# Substitutions at the interface of a minibinder and a DUF3237 family protein

Target, a DUF3237 family protein from Phenylobacterium: MDNLTTEFAFEALVSIDVATKIGDTALGKRRFIGITGGTFKGPRIEGEVIPGGADWQTVRADGVTVIDAIYALKTTDGAVIAVRNLGLVSPRRMAAAMSAPAPPSTRPRGRTTG

Starting design, an 82-residue minibinder: LKLKDPKFLKGKNGFAISRKDPKNPDKPTIRVYFSLPASDEEFAKLLAKLQAEADEYNANNPDKLIVMSAPFEVDDDYDDDD

In silico complex, binder last:
């Protein structure tokens, strides 16, 4: 076996709506980005992105955006695949690493004041 | 006739690179490349590396993000077709 770490599976082109802001909540600043459709294709699988999923995002007090996208794909043969993408998006380090102290709802990943 | 069989995804964790498509600001599209690790050991290495480096990478590359995929879920009956 060679030293490859990953094998390409497929690429999705995911159509999205403008974000819907919920605003400041106990979890942080919340919004969601609706998923309206799209396509996907790879060497072994292809089809469409099923509308109706969403990326639910939380911006923590330290400025980090938490991505939690849940959606489904439908293959050309009608099989359905559930997908959940999880990620963190920090603001640019030079500016955002000095964000305000954490509110009580989350523990920041970066440093805190004091 | 080609049958696109999703069995190779079932129960696998993955990694994804997510990008905004810059050509259509009124109709935004995200490109997401999905890759599968070659083994559980490779997944653990990549996860540890990404946790250590992903903040730095994503902070410096807001248009091209590394995210994880939880295990893909596929209908249990799909394993019985072929």

The site consists mainly of two stretches of target β-strand, Thr6 to Ile16 and Ala79 to Val89, with nearby loops. The binder's second strand forms backbone hydrogen bonds with the first stretch, and its third strand does the same with the other.

All structures here are predicted, and every binding outcome is inferred from them without any measurement. Each round makes substitutions in the working design, the best binder so far, and is judged against it.

## The paired strands and the helix

Round 1 combines R31L, F34R and A70L, and the variant ranks far worse. In the starting binder's second strand, Arg31 rests on target Leu13, while Phe34 lies against target Phe10, Val83 and Asn85. Binder Ala70, in the third strand, pairs with the backbone of target Arg84. The variant has no reliable pose, so its contacts are unknown and no single substitution can be blamed.

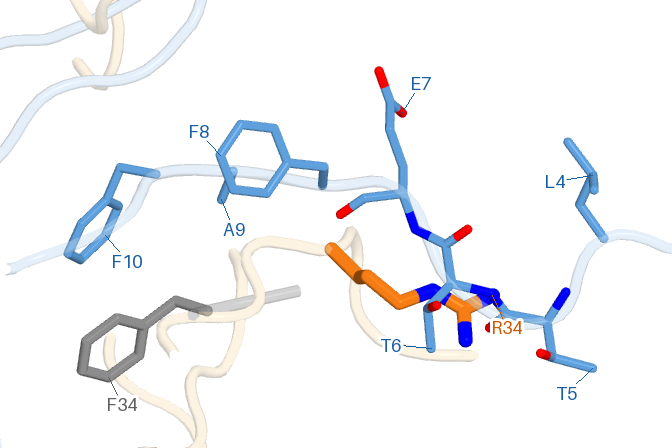
F34R overlaid on the earlier pose near target Leu4 to Phe10, with the old side chain gray, the new one orange and target residues blue. Each close-up shows one of several predicted models, with close polar atoms joined by dashes; the text follows the consensus of the predictions, so the two can differ.

Round 2 tests F15K, E42Q and L46E, which give a much lower predicted affinity. In the binder's helix, Glu42 sits against target Thr5 and Leu46 grazes target Thr6. Binder Phe15, in the first strand, has no consistent target contact. Replacing hydrophobic residues with charged ones may disturb the binder's own fold, although the modelled complex is too uncertain to show this.

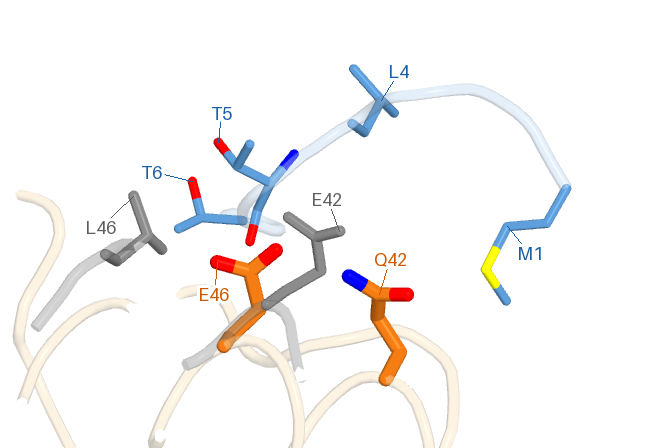
E42Q and L46E overlaid on the earlier pose near target Met1, Leu4, Thr5 and Thr6.

Round 3 pairs F34R with E42D; the variant ranks better and becomes the working design. Binder residue 34 leaves the hydrophobic surface around target Phe10 and, as arginine, forms a backbone hydrogen bond and a salt bridge with target Glu7, despite the nearby positive charge of target Arg44. Binder residue 42 moves from target Thr5 to Met1. The whole pose shifts, and binder Asp26 replaces Pro28 as the backbone partner of target Ile16. The salt bridge may support this new strand alignment, but F34R also appears in round 1, so its effect seems to depend on the accompanying changes.

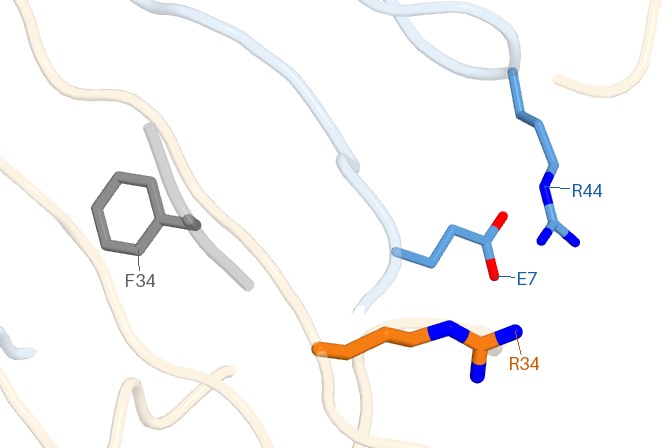
F34R beside target Glu7 and Arg44, with the old binder overlaid on the new pose.

Round 4 introduces K27I and S69D, and predicted affinity falls sharply. Lys27, in the binder loop before the second strand, hydrogen-bonds to target Ser15, and Ser69 in the third strand contacts target Asn85. Isoleucine has no side-chain hydrogen-bond donor, and aspartate brings a charge that is costly to bury. Either could matter, but the variant cannot be placed with confidence.

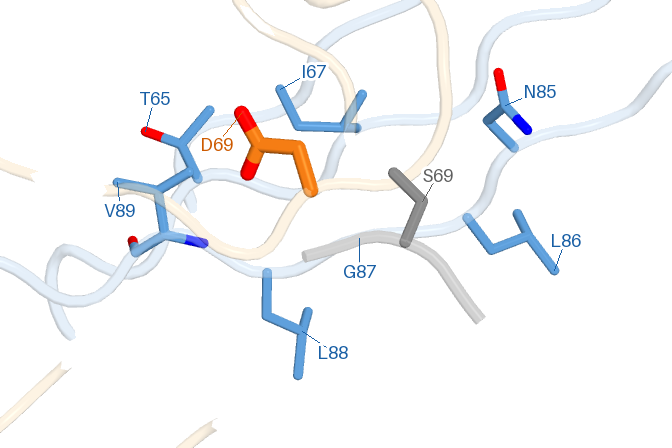
S69D overlaid on the earlier pose near target Ile67 and Asn85 to Val89.

Round 5, with A16R, Y33V and R34L, ranks far worse. In the working design, first-strand Ala16 only brushes target Asn85, Tyr33 lies against target Glu7 and Phe8, and Arg34 pairs with the charge of target Glu7. The substitutions remove an aromatic ring and a salt-bridge partner while adding a bulky charge to the first strand. No dependable pose emerges to separate these effects.

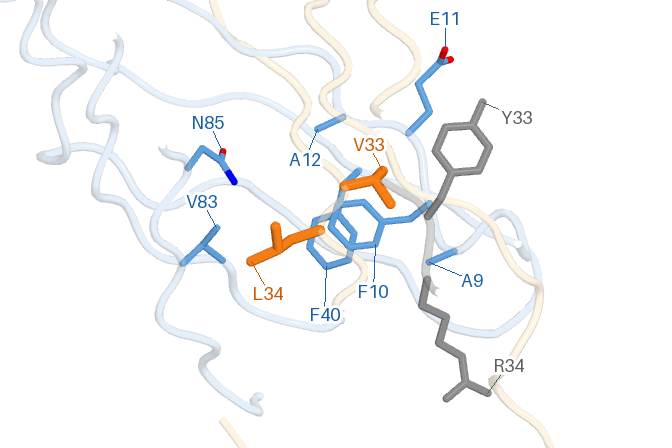
R34L and Y33V overlaid on the earlier pose near target Ala9 to Ala12, Val83 and Asn85.

Round 6 makes L36T and N58K, with lower predicted affinity. Binder residue 36, in the second strand, keeps its backbone bond to target Thr5, and the new helix residue Lys58 reaches the backbone of target Ser90, where asparagine has no steady partner. Other contacts appear too, but binder Pro6 loses target Ile81 and binder Gln51 loses its hydrogen bond to target Leu88. These losses may outweigh the gains.

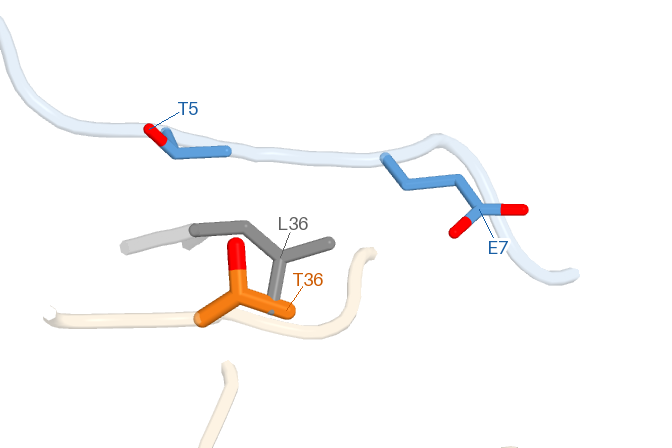
L36T beside target Thr5 and Glu7.

Round 7 brings together F8M, M68R and F72Q, and ranks worse. Phe8, in the binder's N-terminal loop, covers target Ala9, Arg44 and Ile45, whereas methionine makes only glancing contact. In the third strand, Phe72 lies on target Phe10, Val83 and Asn85, while glutamine meets Ile81 instead. Binder Arg68 replaces a loosely contacting methionine and gains a salt bridge to target Asp55, which apparently does not compensate for the lost aromatic packing.

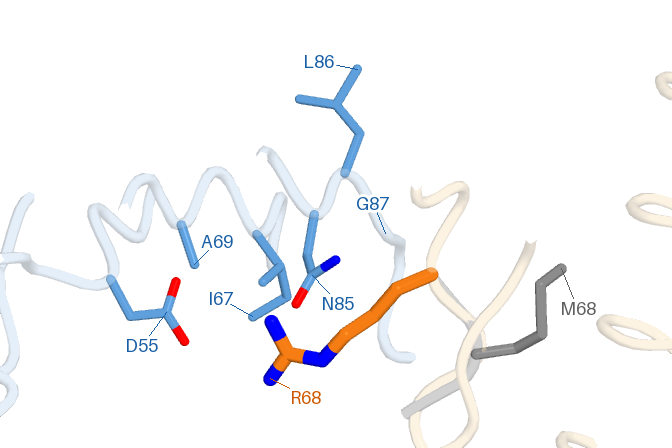
M68R with target Asp55, Ile67 and Asn85 to Gly87.

Round 8 applies R34F and D42L, and predicted affinity is much lower. Binder Arg34 gives up the charge that pairs with target Glu7, and Asp42, next to target Met1, becomes hydrophobic. The resulting pose is uncertain. Since the starting design accommodates Phe34, the cause may be Leu42 or the combination.

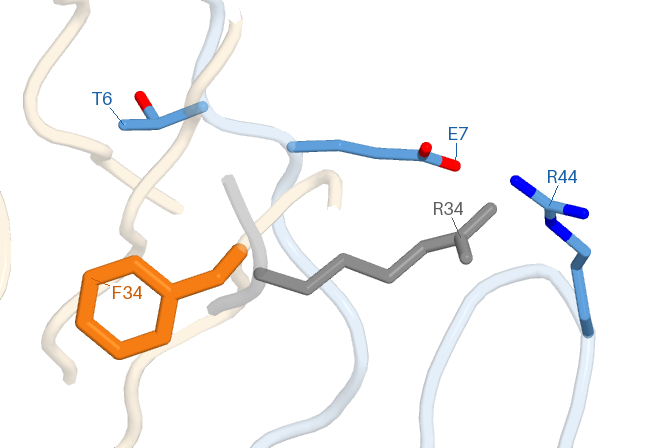
R34F overlaid on the earlier pose near target Thr6, Glu7 and Arg44.

Round 9 tests Y33K, S35R and E73Q, a set that ranks far worse. In the working design, Tyr33 contacts target Glu7 and Phe8, Ser35 contacts target Leu4, and third-strand Glu73 pairs with the backbone of target Arg84. Every substitution makes the binder more positive, and the tyrosine ring is removed as in round 5. Both are plausible causes, with no trustworthy pose to decide between them.

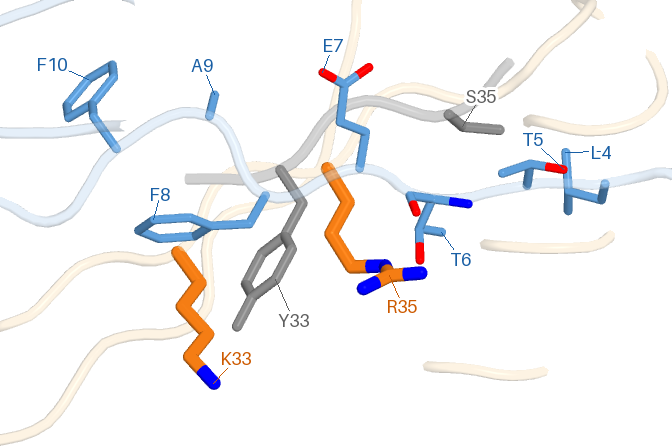
S35R and Y33K overlaid on the earlier pose along target Leu4 to Phe10.

## The ends of the second strand and the N-terminal loop

Round 10 combines K27Q and P37V, and predicted affinity drops steeply. Binder Lys27 is the hydrogen-bond partner of target Ser15, while Pro37, at the far end of the second strand, scarcely reaches target Leu4. Proline restricts the backbone and may help shape that end of the strand. The variant has no reliable placement, and these modest contacts do not explain the size of the drop.

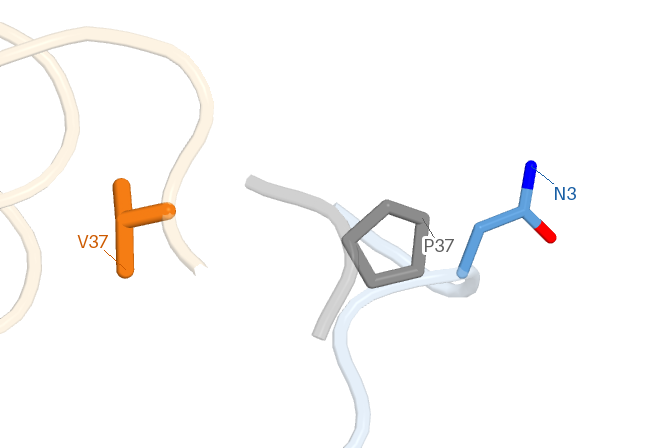
P37V overlaid on the earlier pose near target Asn3.

Round 11 makes P6M and K27M, and the variant ranks worse. Binder Pro6 sits on target Ala79 and Ile81, whereas methionine there finds no steady contact. Binder Met27 trades the hydrogen bond to target Ser15 for packing against Leu13 and Ser15. The pose shifts, separating binder Lys4 from target Asp77 and binder Leu9 from target Phe10, which suggests that a loosened N-terminal loop contributes to the result.

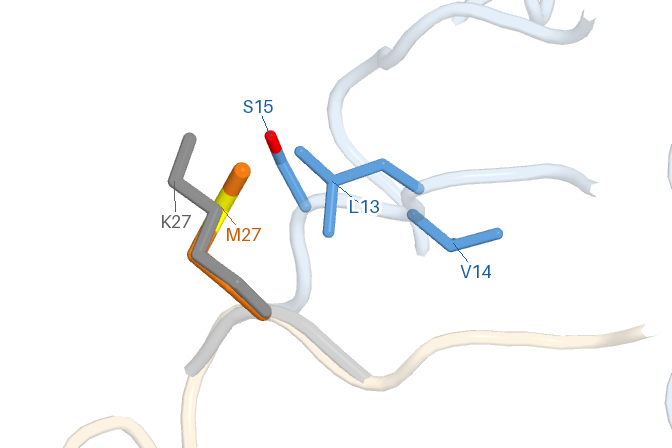
K27M beside target Leu13, Val14 and Ser15.

Round 12 introduces P25E and D26A, giving lower predicted affinity. Binder loop residue 25 only grazes target Ile16 as either proline or glutamate. Binder Asp26 has a backbone hydrogen bond with that same isoleucine, and Ala26 does not keep it. Alanine has the same backbone groups, so the loss probably reflects a change in loop shape, which either substitution could cause.

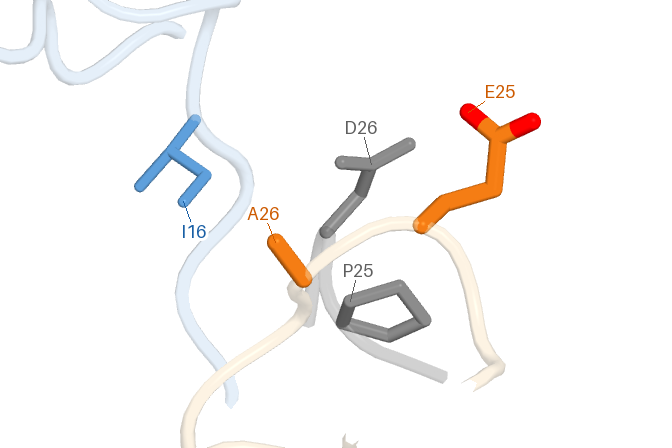
D26A and P25E beside target Ile16.

Round 13 introduces L1A and D26T, giving higher predicted affinity, and both are carried forward. Binder residue 1 has no steady target contact before or after. Binder Thr26 preserves the backbone bond to target Ile16, and binder Tyr78 gains contact with target Ala79. The bond therefore does not require aspartate. A neutral, β-branched residue may suit this strand-like pairing, although its effect is not isolated from L1A.

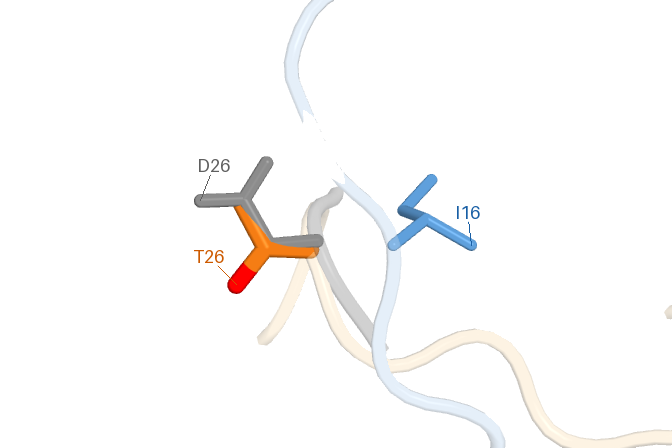
D26T beside target Ile16.

## The third strand and the surface around target Phe10

Round 14 pairs F72M with E73V and ranks far worse. Binder Phe72 spans the hydrophobic patch of target Phe10, Ile81 and Val83, and Glu73 pairs with the backbone of target Ala82. In the variant, Met72 instead forms a backbone bond with target Arg84, and Val73 only skims target Ile81 and Ala82. Binder Ile66 and Met68 also lose packing as contacts along the strand rearrange. Together with round 7, this suggests that a broad aromatic ring covers the patch better than a flexible chain, though neither round changes Phe72 alone.

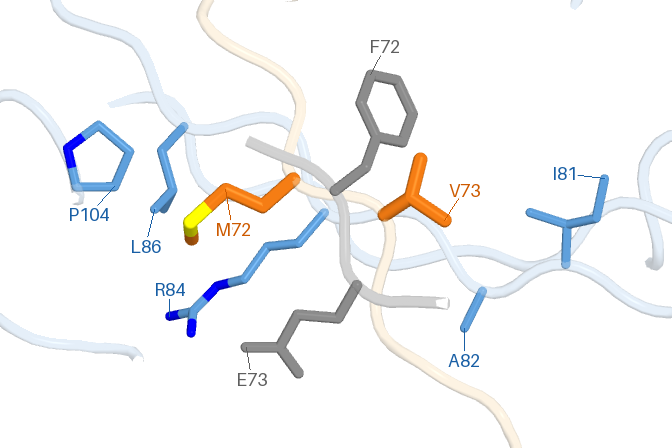
F72M and E73V near target Ile81, Ala82 and Arg84, with the old binder overlaid on the new pose.

Round 15 tests S35Q and M68L, and predicted affinity is lower. Binder residue 35 remains at the margin of the interface, near target Thr5 and Thr6. Binder Met68 now lies along target Asn85, Leu86 and Gly87, whereas leucine makes only faint contact with Leu86 to Leu88. The longer, unbranched methionine probably follows this surface more closely.

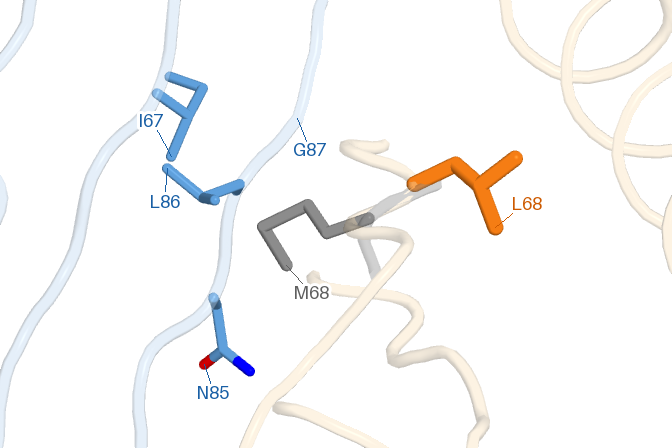
M68L with target Ile67, Asn85, Leu86 and Gly87.

Round 16, with P62D and P71D, ranks better and supplies the new working design. Binder Pro62, in the loop before the third strand, has no steady target contact, but aspartate there forms a salt bridge with target Arg92. Binder Asp71 keeps the backbone bond to target Arg84 without the proline's packing. Elsewhere, binder Ser69 gains a backbone hydrogen bond to target Asn85, while Arg34 loses both its salt bridge to target Glu7 and its closeness to target Arg44. The new charge pair may help, as may removing a proline from a strand.

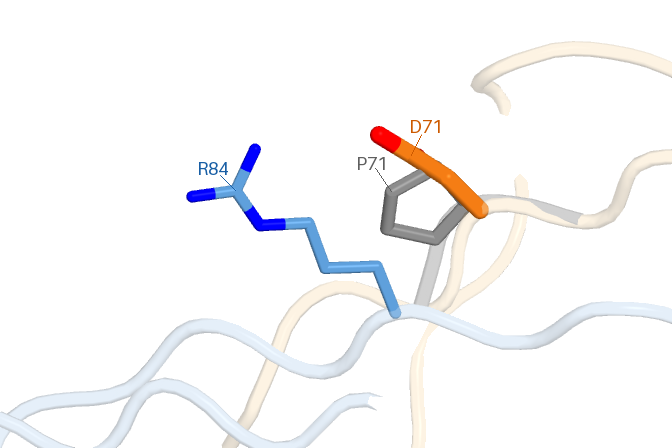
P71D beside target Arg84.

Round 17 makes R34A, Q51N and D71S; predicted affinity is higher, and all are retained. Binder Ala34 leaves target Glu7, pairs with the backbone of target Ala9 and Phe10, and rests against Phe10. In the helix, Asn51 lacks the glutamine's hydrogen bond to target Leu88, while binder Ser71 maintains the backbone bond to target Arg84. The pose shifts so that the second strand regains its starting alignment: binder Pro28 takes over target Ile16 from Thr26, and binder Ile30 pairs with target Val14. A nonpolar residue at position 34 may favor this alignment, but the gain belongs to the set as a whole.

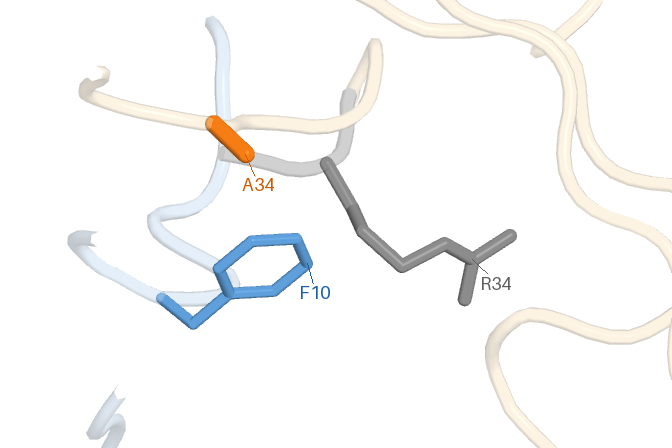
R34A beside target Phe10, with the old binder overlaid on the new pose.

## The interface as a whole

The round 17 design is the best overall and ranks far better than the start, from which it differs by L1A, D26T, F34A, E42D, Q51N, P62D and P71S. Its interface is predicted with confidence.

Final design: AKLKDPKFLKGKNGFAISRKDPKNPTKPTIRVYASLPASDEDFAKLLAKLNAEADEYNANNDDKLIVMSASFEVDDDYDDDD

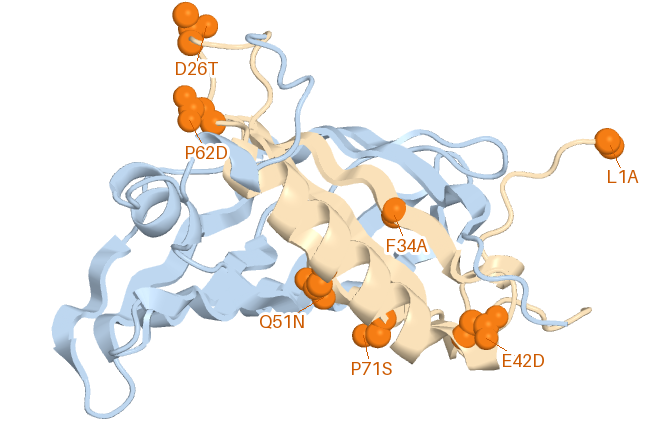
The final complex, with the target pale blue, the binder pale orange and side chains that differ from the start as orange spheres.

The predictions favor a binder that pairs its backbone with both target strands. Binder residues 28, 30, 32, 34, 36 and 38 run along the target from Ile16 back to Thr5, while binder residues 69, 71 and 73 pair with target Leu86, Arg84 and Ala82. Small side chains suffice at positions 34 and 71, where the backbone supplies the hydrogen bonds.

Around these strands, the favored side chains are mostly hydrophobic. Binder Phe72 and Leu9 cover target Phe10 and Ile81, binder Pro6 sits on target Ala79 and Ile81, and binder Met68 follows target Asn85 to Gly87. The binder's aromatic Phe8 and Tyr33 meet target Ile45 and Phe8, respectively. Complementary charges add to this, with binder Arg31 opposite target Glu11. An acidic residue at binder position 62 also accompanies a gain, although its salt bridge to target Arg92 is not among the final contacts.

The predictions disfavor variants that replace the binder's interface aromatics, Pro6, Lys27 or Met68, that remove the acid at position 42, or that put charges at positions 15 and 46, which finally contact target Thr6. Because every round changes several residues, these preferences are inferences from combinations. Across them, a new salt bridge or hydrogen bond does not reliably raise predicted affinity when existing hydrophobic packing is lost.